Engineer: The target is a HIT domain-containing protein from Pseudomonadota: MAFELAPELQRDCIELATWPLCKVLLMNDCQYPWFILVPQVEGLREIIDLDAQQQLLFWQESKQLSELLMSVFEPDKLNVAALGNMVPQLHVHHIARYVNDAAWPKPVWGVNPAQPYTEAQLVELKKALAL

The starting design is a 94-residue minibinder: SEDAKLIVRLYYHIGRVKQNKDPRSEKGKSAVESLIKNAAKLIKYMNLPPKYAKAAKRIKRKFKTADDKESKKLAKELIKLGHQVIAEVPKMRQ

The two are predicted to dock like this:
């Protein structure tokens, strides 16, 4: 069966890049620099469903994204999490956090309604990320 | 590019100031300070007209002693300044 992004991710995210293992997505909420890696493998639900070689590649891509976020956003912390209760397809959040952002110190889920990016913001974001 | 990074950070800090209804709270003060700092960085990096640096300095100075009403007014002025500074960058790239 062919890999396809979960409908919720297609609806809520902007696709930024396709890397060797993962699609790189931007959550469409301009309150947070919120990125998601989705391994392009059909049927994955948990990180342990990746075989050994795929897990190594996944963490290499997670490291690559994390270093990019540190460089571009200069955040106070990164939050890295896989939460699959509502969307079971394996997807791993990478969120740049500032000590006084809209949700601090809470996780970003459920704190504020999403605010979509404008086109002007997306243009500059894509230039800054250079993906 | 360094200018794109500075713009992106400025957008996020504008949002943080908008989200904090009380600019004199700990979160509000921190958001205001971050926006001023990042606006100043972009102004300097792009060598924008001096009026922008002067405006940022004025807001920073007045915020130190502002009451509740003046603090909210200054926060709105700062958001406006942030957008003005962002709007200057495409002109400077040509």
């Amino acid at each position: 069966m062919a890999f396809e992004l979960a409908p919720e991710l297609q609806r809520d995210c902007i696709e930024l890049a396709t890397w060797p293992l993962c699609k790189v997505l931007l959550m469409n909420d301009c309150q947070y620099p919120w990125f998601i890696l989705v391994p392009q493998v059909e049927g994955l639900r948990e990180i342990i469903d990746l075989d050994a070689q795929q897990q190594l590649l996944f963490w290499q891509e997670s490291k690559q994204l994390s270093e990019l976020l540190m460089s571009v956003f200069e955040p106070d912390k990164l939050n890295v999490a896989a939460l699959g209760n509502m969307v079971p397809q394996l997807h791993v959040h990478h969120i740049a956090r500032y000590v006084n952002d809209a949700a601090w110190p809470k996780p970003v889920w459920g704190v504020n309604p999403a605010q979509p990016y404008t086109e002007a913001q997306l243009v500059e974001l894509k230039k800054a990320l250079a993906l | 590019s360094e200018d794109a990074k500075l713009i992106v950070r400025l957008y996020y800090h504008i949002g943080r100031v908008k989200q904090n209804k009380d600019p004199r709270s700990e979160k509000g003060k921190s958001a205001v300070e971050s926006l001023i700092k990042n606006a100043a960085k972009l102004i300097k990096y792009m060598n924008l007209p001096p009026k922008y640096a002067k405006a940022a300095k004025r807001i920073k100075r007045k915020f130190k002693t502002a009451d509740d009403k003046e603090s909210k007014k200054l926060a709105k002025e700062l958001i406006k300044l942030g957008h003005q500074v962002i709007a200057e960058v495409p002109k400077m790239r040509q």

How does it sit?

Analyst: The structures and the changes in binding all come from a computational model, not from measurement. The binder's first helix makes most of the contacts. Its Val8 packs against target Phe73, Glu124 and Leu125, its Arg9 pairs with target Glu74, and its Tyr12 lies among target Cys30 to Pro33, Phe73 and Tyr117. The second helix reaches target Asn100 and Trp104, and the fourth reaches Glu124.

Engineer: With that as the incumbent, what does V8I do?

Analyst: Predicted binding is about the same. Isoleucine keeps target Phe73 and Leu125 but loses Glu124, while binder Ser1 gains a backbone hydrogen bond to target Lys127. A slightly larger aliphatic group seems to fit.

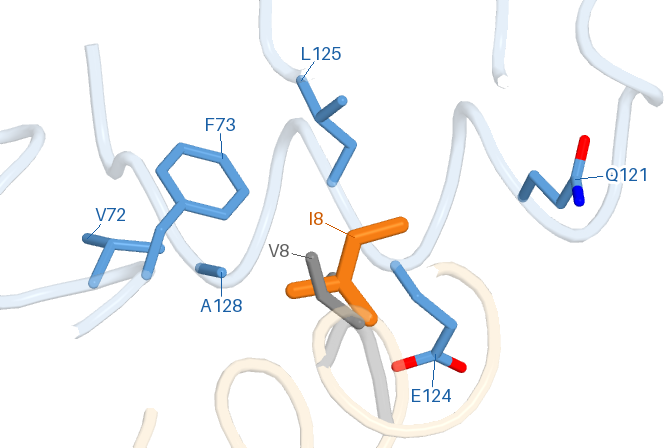
V8I, with the old side chain gray, the new one orange and target residues, including Phe73, Glu124 and Leu125, blue. These views use one predicted model apiece and draw its polar contacts as dashes; a bond that most other predictions lack is treated as absent in the text.

Engineer: And Y11V/S30K?

Analyst: That variant is a poorer predicted binder. Binder Val11 still meets target Gln121, but binder Lys30 only grazes target Val99 and Asn100, and binder His13 leaves target Tyr98. Either substitution could be responsible.

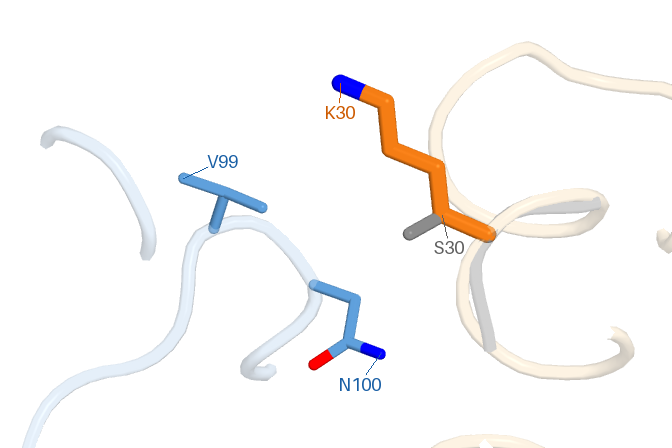
S30K beside target Val99 and Asn100.

Engineer: What about K27A?

Analyst: Expected affinity hardly moves. The lysine's hydrogen bond to the backbone of target Trp104 goes, so it appears dispensable. The alanine takes over from binder Ser30 in resting against target Asn100.

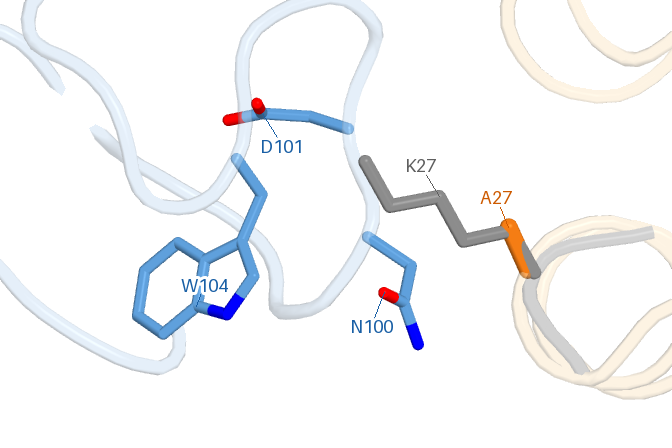
K27A with target Asn100, Asp101 and Trp104.

Engineer: How does R93W fare, in the fourth helix?

Analyst: It is less likely to bind, by the model. The arginine forms a salt bridge with target Glu124, though near the like-charged Lys127, whereas tryptophan finds no lasting partner. Binder Ser30 also loses target Asn100, but that happens harmlessly with K27A. The cause is uncertain.

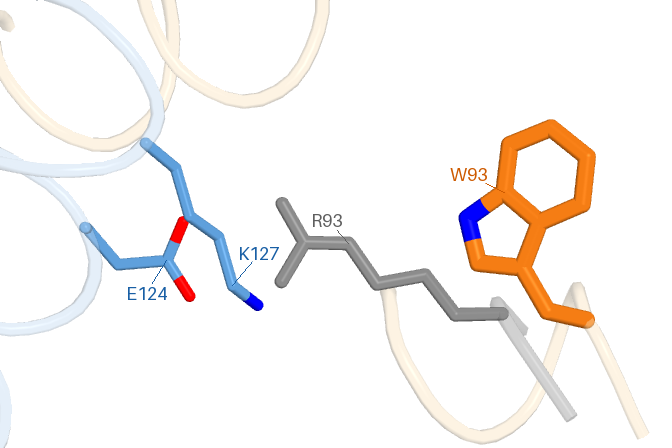
R93W near target Glu124 and Lys127.

Engineer: What happens with V8F?

Analyst: It is expected to reduce affinity. The ring keeps valine's partners and adds target Tyr117 and Gln121. Binder Tyr12, however, loses target Tyr32, Phe73 and its hydrogen bond to Tyr117, turning to Tyr98 and the Gln31 backbone. The extra bulk probably displaces this neighbour.

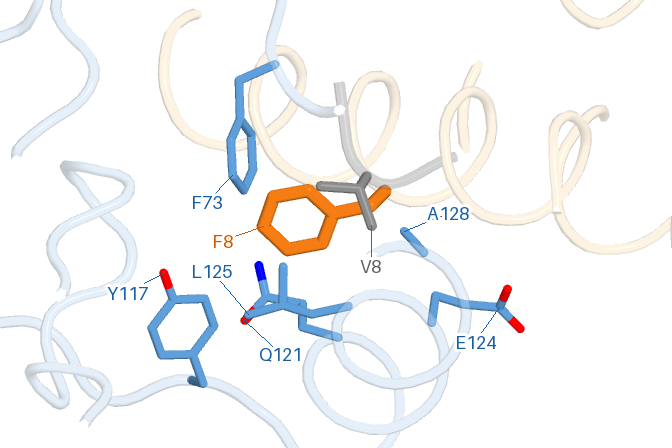
V8F among target Phe73, Tyr117, Gln121, Glu124 and Leu125.

Engineer: And R93N?

Analyst: The model finds it about as likely to bind as the incumbent. Asparagine makes no stable contact, so losing the salt bridge to target Glu124 cannot by itself explain the tryptophan result.

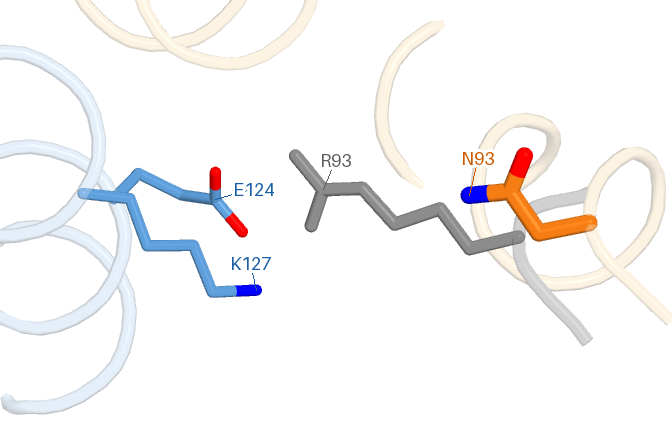
R93N near target Glu124 and Lys127.

Engineer: What about reversing the charge with R93E?

Analyst: Predicted affinity again holds level. Glutamate does not engage the target either, which suggests that charge matters little here.

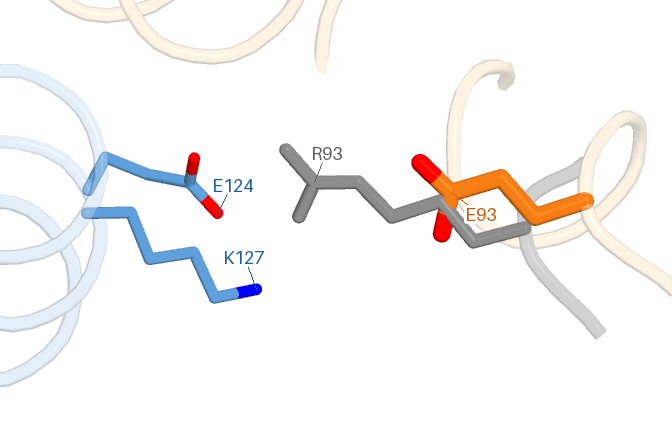
R93E near target Glu124 and Lys127.

Engineer: What does A4K do, early in the first helix?

Analyst: It gives a comparable predicted binder. Lysine lies against target Lys127 and Ala128, as alanine does. Binder Val8 and Tyr11 pick up target Ala128 and Glu124 respectively, while binder Arg93 loses its salt bridge.

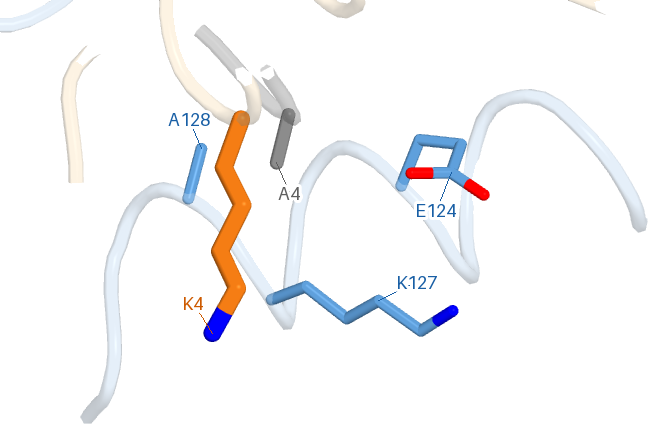
A4K with target Glu124, Lys127 and Ala128.

Engineer: And Y12F?

Analyst: No real change in affinity is expected. Phenylalanine keeps all the tyrosine's packing and gives up only the hydrogen bond to target Tyr117, so the hydroxyl seems to add little.

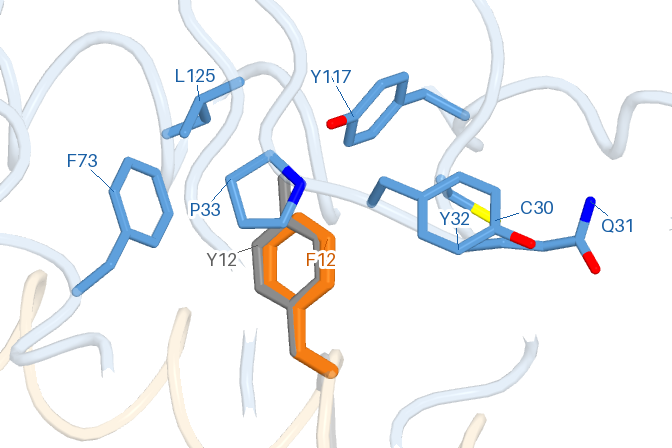
Y12F among target Cys30 to Pro33, Phe73 and Tyr117.

Engineer: How about R9F?

Analyst: By the model, it is roughly a tie. The salt bridge to target Glu74 and hydrogen bonds to the Ser71 and Val72 backbone give way to packing against Val72, Phe73 and Glu74. That may offset the polar losses, along with contacts dropped by binder Lys5, Tyr12 and His13.

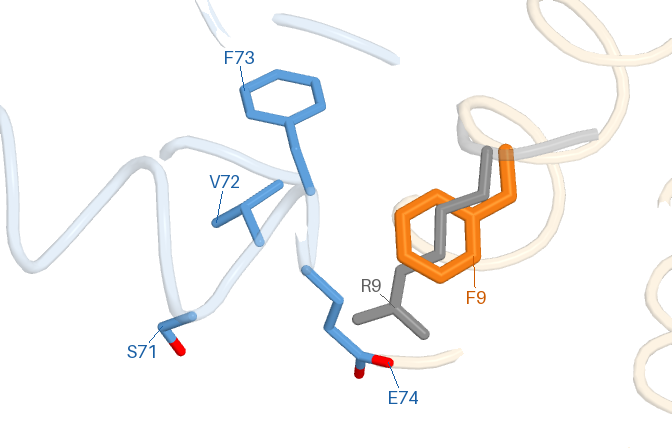
R9F beside target Ser71 to Glu74.

Engineer: What comes of V8K/R9S?

Analyst: It is a far poorer predicted binder. The model cannot place it reliably, so there are no new contacts to read. Burying a charge against target Phe73 and Leu125 is a plausible cause, but the serine may contribute.

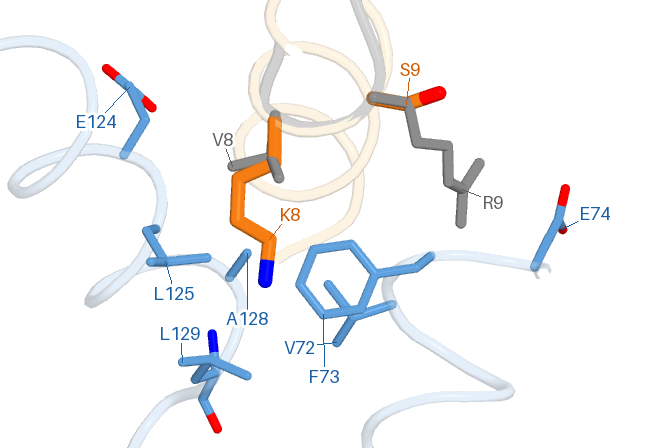
V8K/R9S laid onto the incumbent's pose, with target Phe73, Glu74, Glu124 and Leu125.

Engineer: And V8H/K27Y?

Analyst: This variant is much less likely to bind, by the model, and has no dependable placement either. A polar ring may suit valine's hydrophobic site badly. Binder position 27 tolerates alanine, but that does not clear tyrosine. The starting design remains the incumbent.

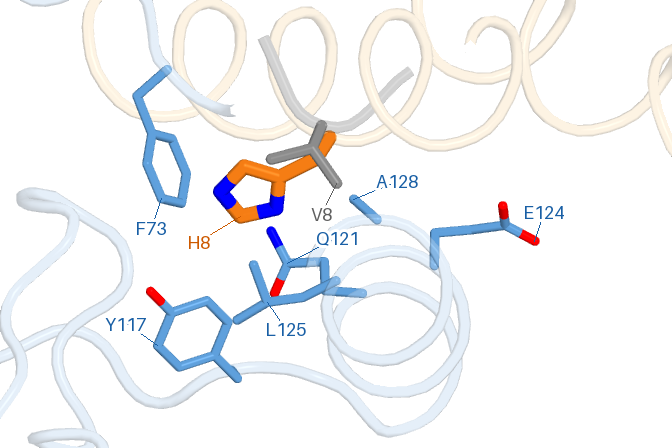
V8H with target Phe73, Tyr117, Glu124 and Leu125.

Engineer: What does G15E do?

Analyst: It is expected to enhance affinity greatly, and the variant becomes the incumbent. Glycine offers the target no steady contact, whereas glutamate packs against target Cys30 and Gln31. Binder Asn20 gains a hydrogen bond to the backbone of target Asn100, although binder Lys5, Tyr12 and His13 shed contacts. No new salt bridge appears, so the benefit may come from filling a gap and replacing a flexible glycine within the first helix.

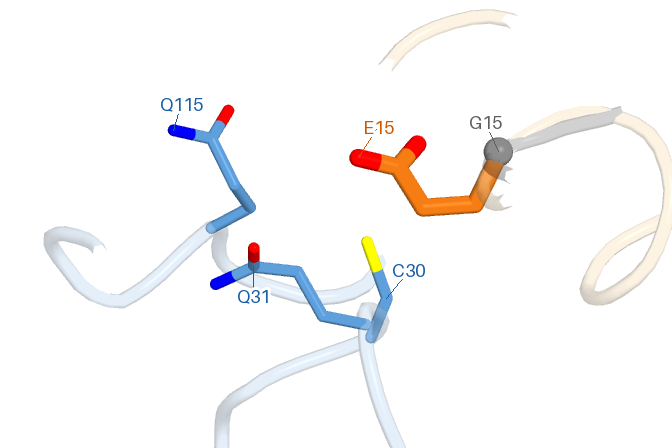
G15E with target Cys30, Gln31 and Gln115.

Engineer: With G15E carried forward, what about A56L?

Analyst: Modelled binding is essentially unchanged, so the substitution is not kept. Neither residue makes lasting contact with the target from this spot in the third helix.

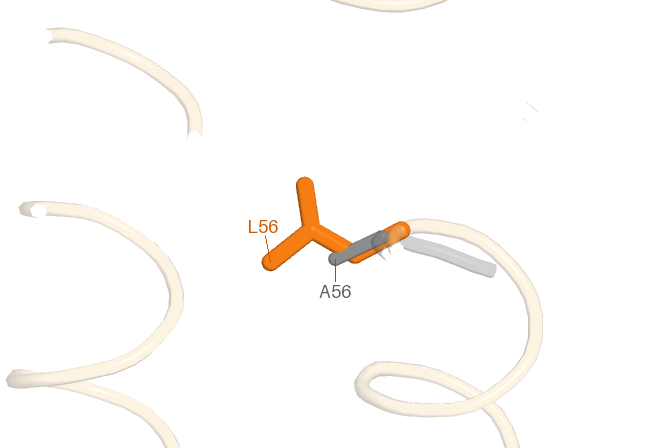
A56L, with no target residue close enough to draw.

Engineer: And R9I/S30N?

Analyst: The pair is expected to reduce affinity. Isoleucine gives up arginine's polar contacts and merely brushes target Val72, though binder Lys5 picks up target Glu74 and the Ser71 backbone. Binder Asn30 hydrogen-bonds to target Asn100, as the incumbent's serine does, but binder Arg16 and Asn20 lose their bonds to it. The cost could arise at either site.

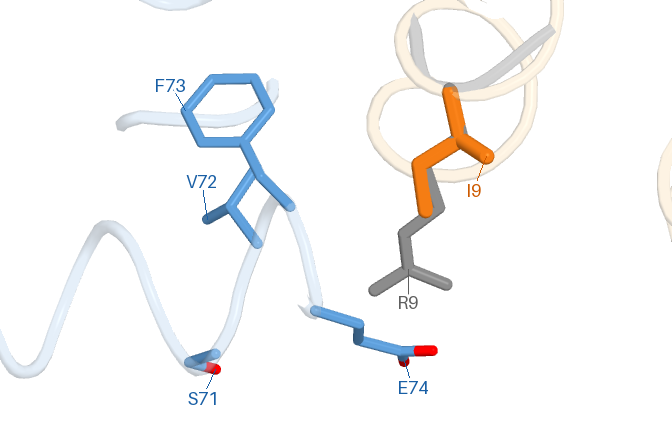
R9I beside target Ser71 to Glu74.

Engineer: How does R16N/P90V fare?

Analyst: It is a better predicted binder and replaces the incumbent. In the first helix, Asn16 keeps arginine's hydrogen bond to target Asn100 and its packing with Asn100 and Asp101, while letting go of Tyr98. In the fourth, Val90 skims target Glu124, where proline has no steady contact. Binder Lys5 regains target Ser71, binder Tyr12 regains target Gln31, and binder Arg9 adds target Phe73. A compact amide may let the first helix settle better, but neither substitution can be credited alone.

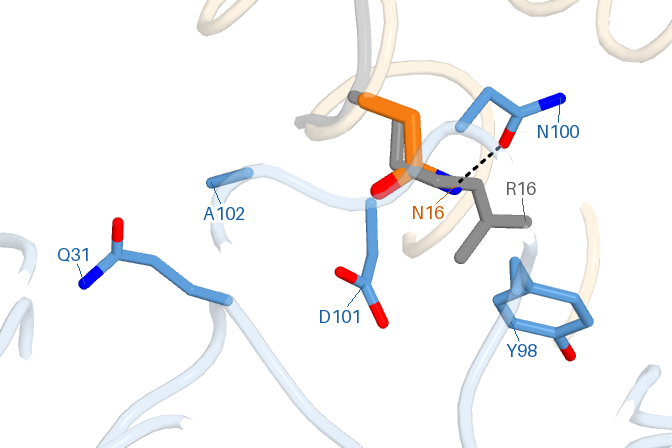
R16N with target Tyr98, Asn100 and Asp101.

Engineer: Which design is best overall?

Analyst: G15E/R16N/P90V, which has a confidently predicted interface and is far more likely to bind than the start, by the model: SEDAKLIVRLYYHIENVKQNKDPRSEKGKSAVESLIKNAAKLIKYMNLPPKYAKAAKRIKRKFKTADDKESKKLAKELIKLGHQVIAEVVKMRQ

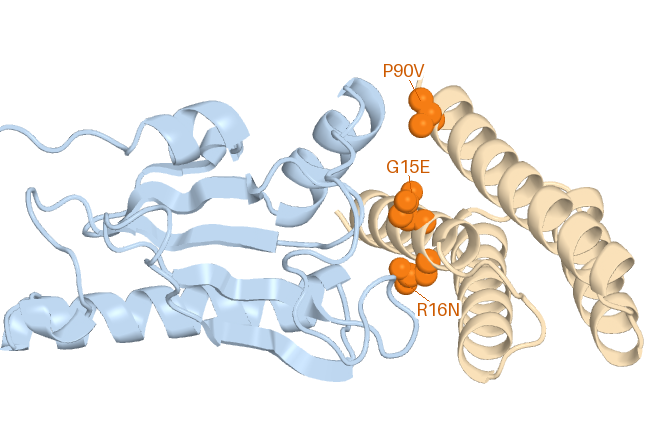
The final complex, with the target pale blue, the binder pale orange and the G15E/R16N/P90V side chains as orange spheres.

Engineer: So what does this target want from a binder?

Analyst: The predictions favor an interface carried by the first helix. It needs a modest aliphatic residue at binder position 8 against target Phe73 and Leu125, and keeps an aromatic ring at 12, hydroxyl optional, by target Pro33, Phe73 and Tyr117. Glutamate in place of glycine at binder position 15, beside target Gln31, gives the clearest gain. Around target Asn100, the favored design offers small hydrogen-bonding side chains at binder positions 16, 20 and 30, though Asn16 is supported only together with Val90.

Binder position 9 accepts arginine or phenylalanine, 4 and 27 accept alanine or lysine, and 93 needs no salt bridge. The predictions argue against phenylalanine at 8 and tryptophan at 93. With less certainty, because they come in paired substitutions, they also disfavor lysine or histidine at 8, serine or isoleucine at 9, valine at 11, tyrosine at 27 and larger residues at 30.